The target is a bacterial hemerythrin-like domain-containing protein.

Target sequence: MVQQEQKGAEEGLHPLLQEFVDEHQVALEKIKQFEEVVQAARSKGMDEERASLINDFFQFFGDYVLAHNEREERTVFPTLQEKLLEREEFQEGGEKRTAVELLQSDHIKGLQLAAVSFNLFGLGLRLPDPTSRLLTIDLASEQALELTELLKLHFTREGDIVFPMAQEYISQHEFDAIHAREEMP

Starting minibinder: MSAKKLTEEEKDRLLDEVLEIIIRHHETGGSKADVLEEIARAIFRSAEIDPNHPWVRRFFESLR

Folding the sequences together gives this model.
Amino acid sequence: MVQQEQKGAEEGLHPLLQEFVDEHQVALEKIKQFEEVVQAARSKGMDEERASLINDFFQFFGDYVLAHNEREERTVFPTLQEKLLEREEFQEGGEKRTAVELLQSDHIKGLQLAAVSFNLFGLGLRLPDPTSRLLTIDLASEQALELTELLKLHFTREGDIVFPMAQEYISQHEFDAIHAREEMP
Amino acid sequence: MSAKKLTEEEKDRLLDEVLEIIIRHHETGGSKADVLEEIARAIFRSAEIDPNHPWVRRFFESLR
């Protein structure tokens, strides 16, 4: 069992949802490595190897994480959103938002944090003076660590709460139809 | 040499400005060099770097 504290055992997930959970694990491993590099850059300074590893993470984010997010938004999220609206299931808080809408907000916030961090890291190595370089790398690192915390919380909410809701509210037939449409050219 | 200490308000304002620069250039199709130049100007201002210093000018020329 991959997650021992997960409500609603992972064994019951539709293959589409399982694919997303598996992608979370791939991303979490990259996130862990990235966090270590960012922390090292903060405490020991930036060098060419650390800069390369940071760039590799943002390449991975653009190629893999954004694609993962876009796929969720094209497949499971629209159907689950309809089910949540039909059931009038809104999250607590001042505004009337569904769990799907909160996850979509996370996708936007993650993109923004990544864009800011990526550009600041790229610029920080090129700035001519030590004061600007240190300020910029510090800001980039803060945004990067906010990004990784957001992603970890986001994946946890999907795996522990939202995907189990999707499994309960979306019929097997509906899931199969969503998954089959995606495999067509 | 340590990073310049900004208050949390100053930091948030600079990060908001950086995000706004990125979004504006994405929407208008701006070049990478243009994005980096505008962000660098915001950083230099926050770091209290003299904008007329010869090496600041050389830096901007190197982006092109």

All structures and binding effects described here are computed predictions; none come from measurements.

Against the baseline (the best design so far, initially the starting binder), A3L with L19S is predicted to give a much poorer binder. A3, in the N-terminal loop, has no lasting target contact, whereas L19 in helix 1 rests against target Q112 and V116. The variant cannot be placed reliably, plausibly because small, polar serine leaves V116 uncovered.

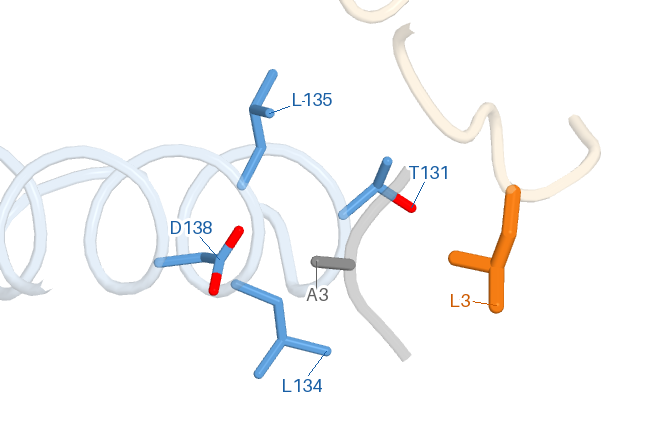
A3L, overlaid on the baseline pose near target T131, L134, L135 and D138, with the old side chain gray, the new one orange and target residues blue. Dashes in these pictures mark polar contacts in a single prediction; the text follows the consensus of the predictions, so the two can differ.

As a result of K4L and L63A, much of the predicted affinity is lost. Loop residue K4 makes no persistent contact, and L63 in helix 3 only grazes target R126. The variant's binding mode is uncertain, and these sparse contacts do not explain the drop.

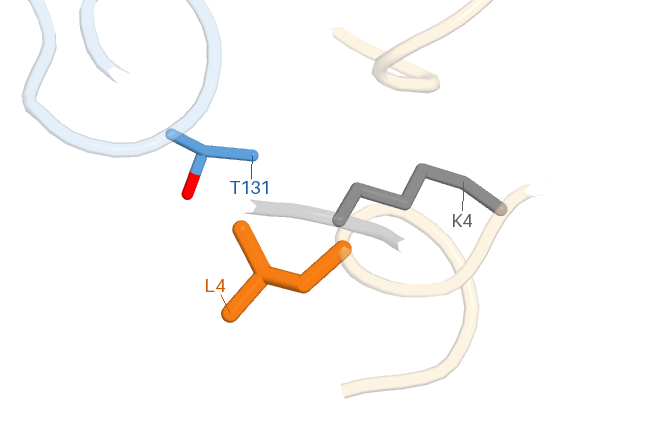
K4L beside target T131.

Modeling suggests that, upon L19V and L63F, the binder loses affinity. V19 keeps target Q112 but no longer reaches V116, while F63 lies more fully against R126. Binder V18, L36 and I43 also lose their contacts with target L120, L123 and L127, respectively. New contacts from A3 to target T131 and L36 to target N119 apparently fail to offset this thinner hydrophobic coverage.

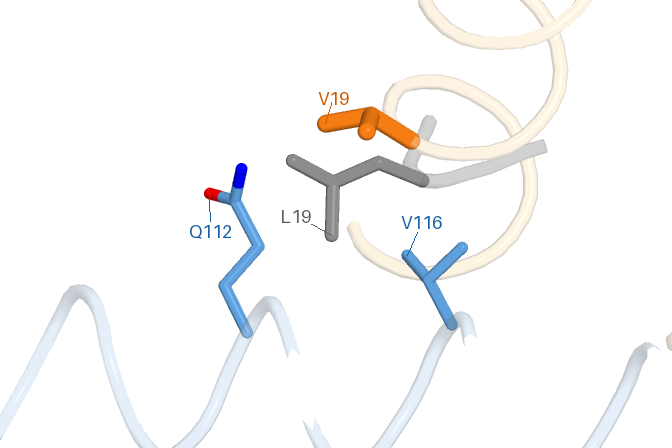
L19V with target Q112 and V116.

L15Q with L19I, compared with the baseline, is predicted to reduce affinity sharply. L15 in helix 1 normally lies against target L139 and Q143, and the variant has no dependable pose. Glutamine makes that contact more polar and isoleucine reshapes the one with target V116; either could be responsible.

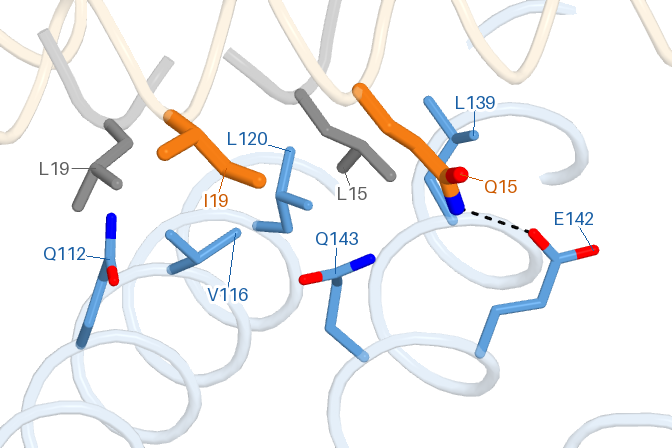
L15Q and L19I facing target Q112, V116, L120, L139, E142 and Q143.

Against the baseline, L6F with A40H is predicted to leave a far weaker binder. Loop residue L6 covers target L135, and A40 in helix 2 sits against target L123. No clear pose emerges. Both replacements are larger, and histidine may crowd a space that suits alanine's methyl group.

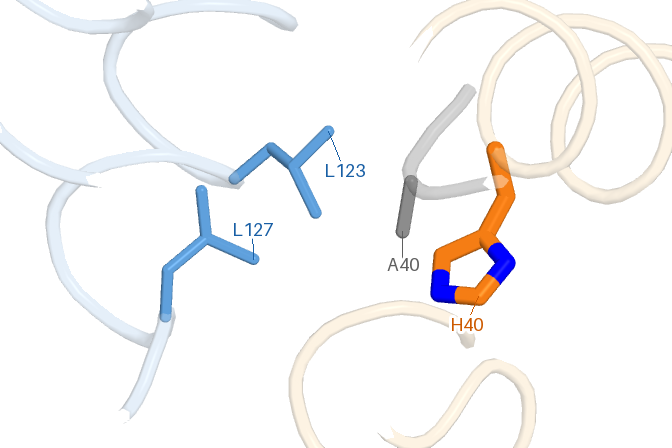
A40H near target L123 and L127.

With M1S and F59L, predicted affinity is neither gained nor lost to any clear degree. Position 1 stays free of the target. In helix 3, F59 spans target R126, L127 and P128, whereas L59 retains only R126. Binder I43 and F44 shed some contacts, but I49 picks up target S132 and L63 settles against R126, which may compensate. The baseline stays unchanged.

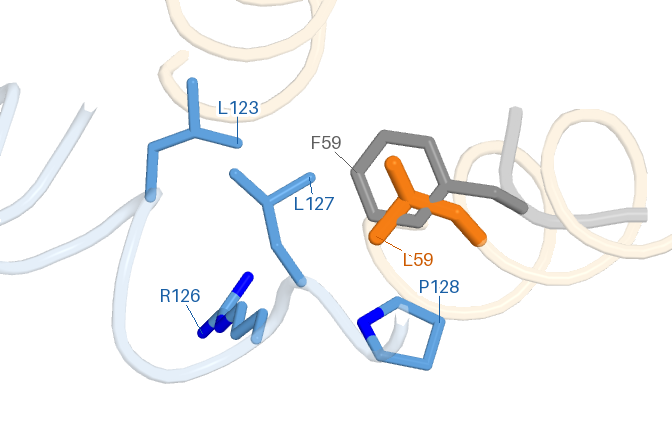
F59L with target L123, R126, L127 and P128.

Modeling suggests that, upon L14P and L63Q, the binder loses much of its affinity. L14 contacts target L139 from within helix 1, and L63 brushes target R126. The variant's position is unresolved. Proline lacks the backbone NH needed for helical hydrogen bonding, making it the likelier cause.

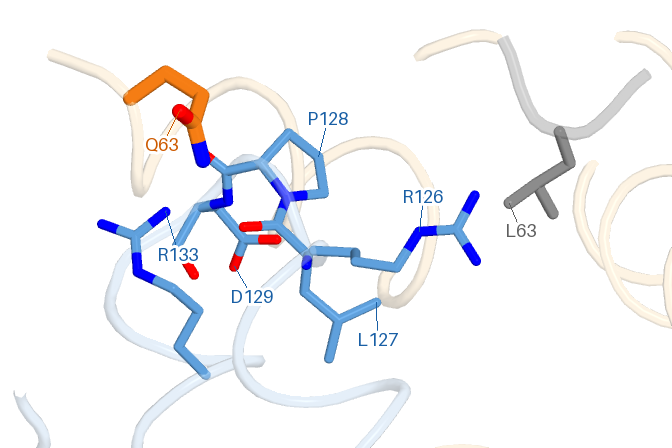
L63Q, overlaid on the baseline pose near target R126, L127, P128, D129 and R133.

L6I with F59I, compared with the baseline, is predicted to weaken binding greatly. The original residues meet target L135 and the R126–P128 stretch, respectively, and the variant finds no reliable placement. Since leucine is tolerated at 59, loss of the ring alone seems insufficient; isoleucine's branching close to the backbone may fit poorly at either site.

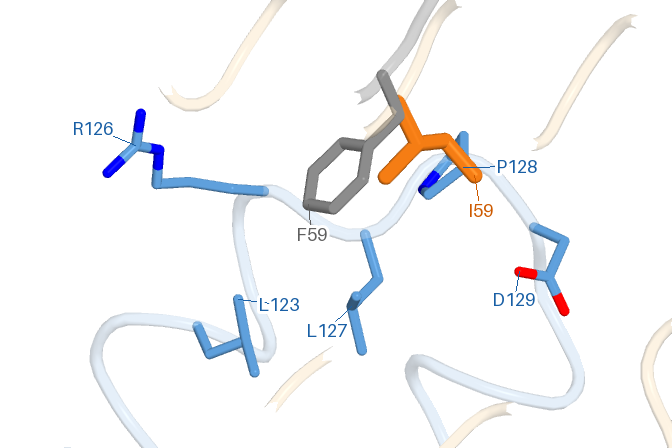
F59I, overlaid on the baseline pose near target L123 and R126–D129.

Against the baseline, I43L with F44N is predicted to make a much poorer binder. Both original helix 2 residues contact target L127 and S132, with I43 also reaching T136 and F44 reaching P128. The variant has no well-defined pose. Asparagine probably covers this largely nonpolar patch poorly, though the change at 43 may matter too.

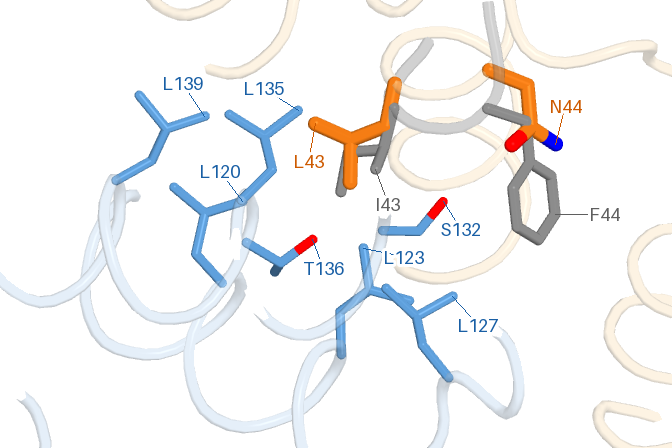
I43L and F44N among target L120, L123, L127, S132, L135, T136 and L139.

Following L15R and A40P, predicted affinity falls steeply. The pose becomes uncertain, so any new contacts are unknown. Arginine brings a charge to the position facing target L139, while proline may distort helix 2 where it meets target L123.

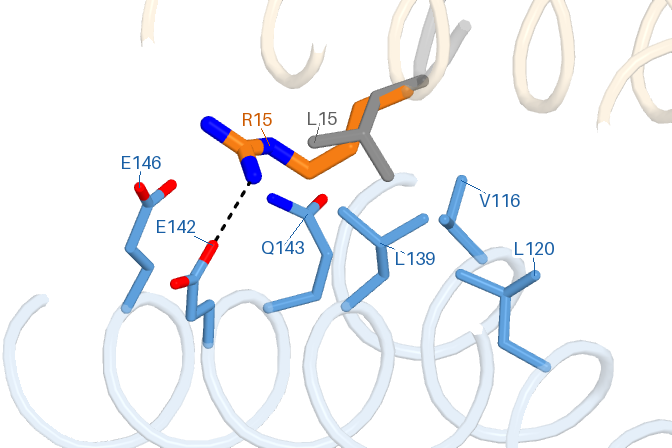
L15R near target V116, L120, L139, E142, Q143 and E146.

Modeling suggests that, upon K11L and F59W, affinity drops heavily. K11 in helix 1 both lies along target L139 and forms a salt bridge with target E142. Leucine cannot make that bridge, and tryptophan may be too bulky beside target R126–P128. With no trustworthy pose, both explanations remain open.

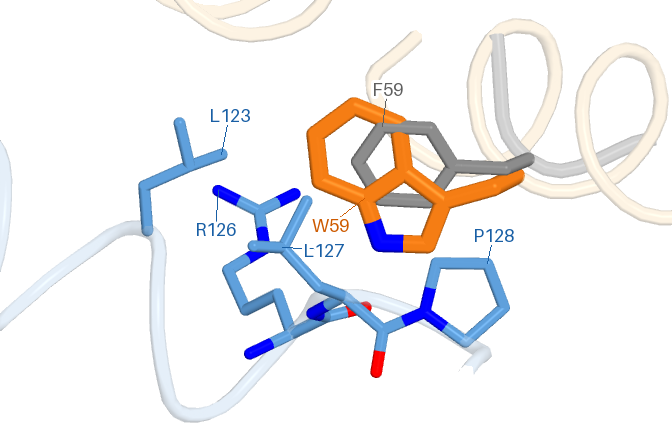
F59W, overlaid on the baseline pose near target L123, R126, L127 and P128.

M1S with K32Y, compared with the baseline, is predicted to enhance affinity greatly. S1 now grazes target T131. In helix 2, K32 lightly touches target F118 and N119, whereas Y32 skims N119, G122 and R126. Binder L36 gains R126, although I43 loosens from target L127, S132 and T136.

Swapping a positive charge for an aromatic ring near R126 may help. M1S brings no evident gain alongside F59L, which points toward tyrosine without isolating it. Both substitutions enter the baseline.

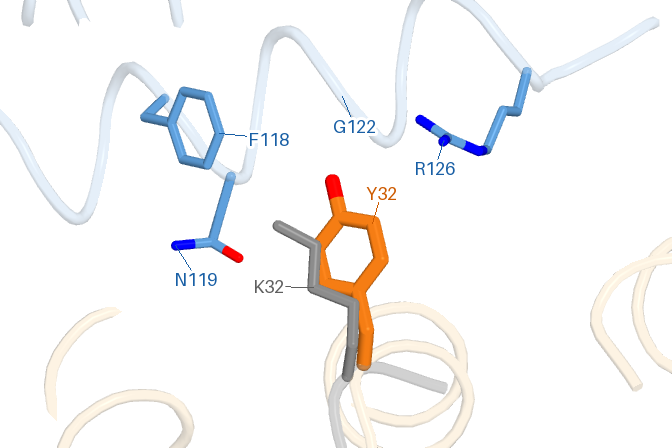
K32Y with target F118, N119, G122 and R126.

Against this new baseline, L36F with I49N is predicted to yield a far weaker binder. F36 keeps leucine's contacts with target L123 and R126 and adds N119 and G122. Loop residue 49 trades packing against target S132 for hydrogen bonds to D129 and S132. Binder I43 regains S132, but F59 loses target L123. The added contacts do not explain the decline, although exposed hydrogen bonds often gain little because they compete with water.

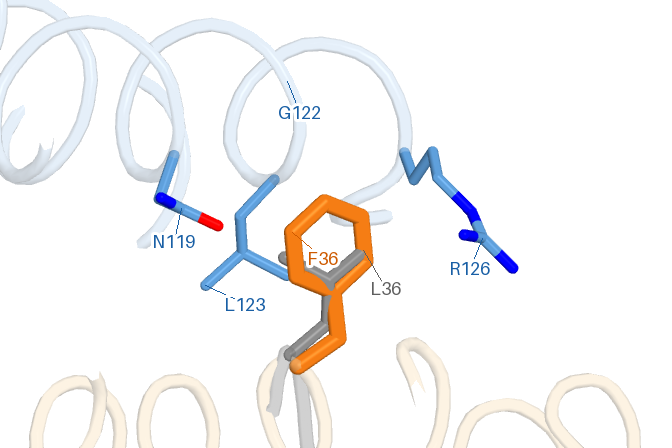
L36F with target N119, G122, L123 and R126.

As a result of S1T and Y32H, a large share of predicted affinity is lost. T1 lacks serine's light touch on target T131. H32 hydrogen-bonds to target N119 but gives up G122 and R126, and binder L36 also loses R126. Binder K11 gains a salt bridge to target D138 and I43 meets target S132, apparently without compensating. Coverage around R126 may be worth more than these additions.

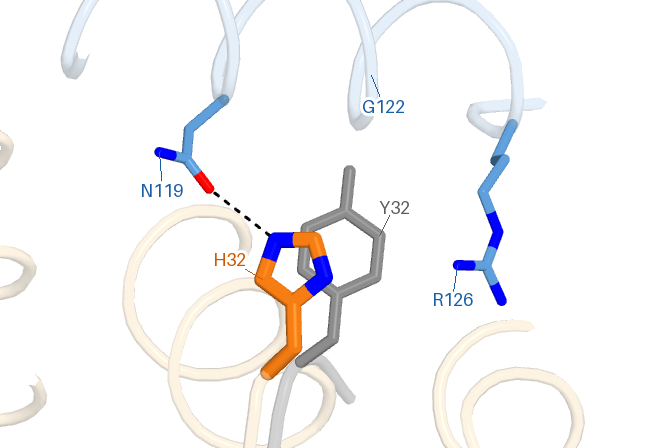
Y32H with target N119, G122 and R126.

Modeling suggests that, upon I39V and I43L, the binder loses substantial affinity. I39 in helix 2 sits firmly against target N119 and L123, whereas the shorter valine only skims L120 and L123. L43 turns isoleucine's glancing contacts into closer ones with target L123 and T136, but binder V18 loses target L120 and F59 loses target P128. Snugger local packing seems to come at the expense of the wider fit.

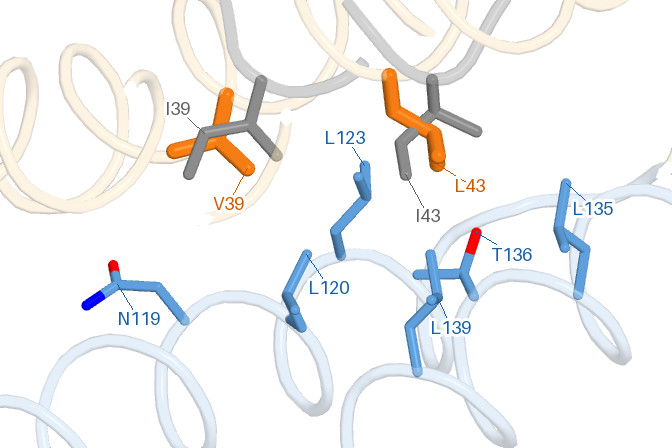
I43L and I39V among target N119, L120, L123, L135, T136 and L139.

V35T with V56A, compared with the baseline, is predicted to enhance affinity. Position 35 in helix 2 grazes target N119 before and after, position 56 in helix 3 has no lasting contact either way, and binder I43 regains close contact with target T136. Threonine's hydroxyl may suit the polar N119, but the contacts do not clearly explain the gain. Both substitutions are kept.

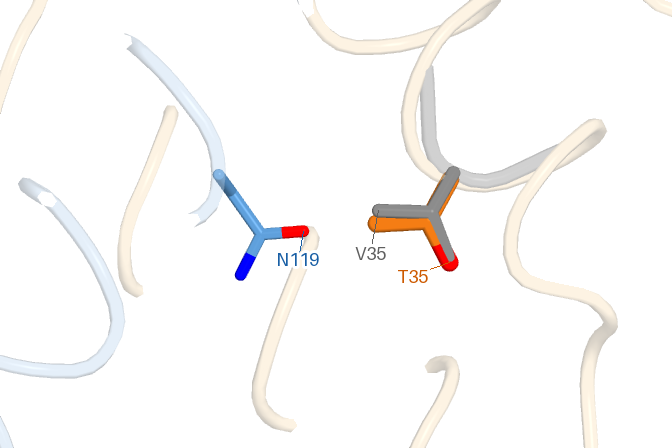
V35T beside target N119.

The best design overall carries M1S, K32Y, V35T and V56A. It has a confidently modeled interface and is predicted to bind far better than the starting binder.

Final sequence: SSAKKLTEEEKDRLLDEVLEIIIRHHETGGSYADTLEEIARAIFRSAEIDPNHPWARRFFESLR

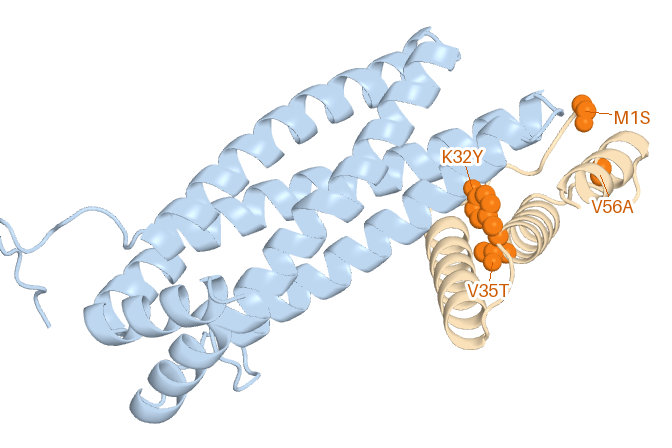
The final complex, with the target pale blue, the binder pale orange and side chains that differ from the start as orange spheres.

The predictions favor broad hydrophobic coverage of target V116, L120, L123, L127 and L139. In helix 1, that means V18 and I22 around target V116, full-length leucines at 15 and 19, and K11 lying along target L139 while pairing with E142. In helix 2, binder L36, I39 and a small A40 surround target L123, while I43 meets T136 and F44 covers L127. Binder I49 rests on target S132, and W55 and F59 lie over the target's R126–D129 stretch, with leucine a tolerated alternative at 59. At the rim, the favored combination includes tyrosine at 32 near target R126, threonine at 35 near N119, and serine at 1, whose backbone hydrogen-bonds to T131.

Because substitutions come in pairs, individual preferences remain inferences. The predictions disfavor proline within helices, polar replacements for hydrophobic contact residues, shorter side chains at 19 or 39, and added bulk at 36, 40 or 59. Extra hydrogen bonds and salt bridges do not appear to make up for lost packing.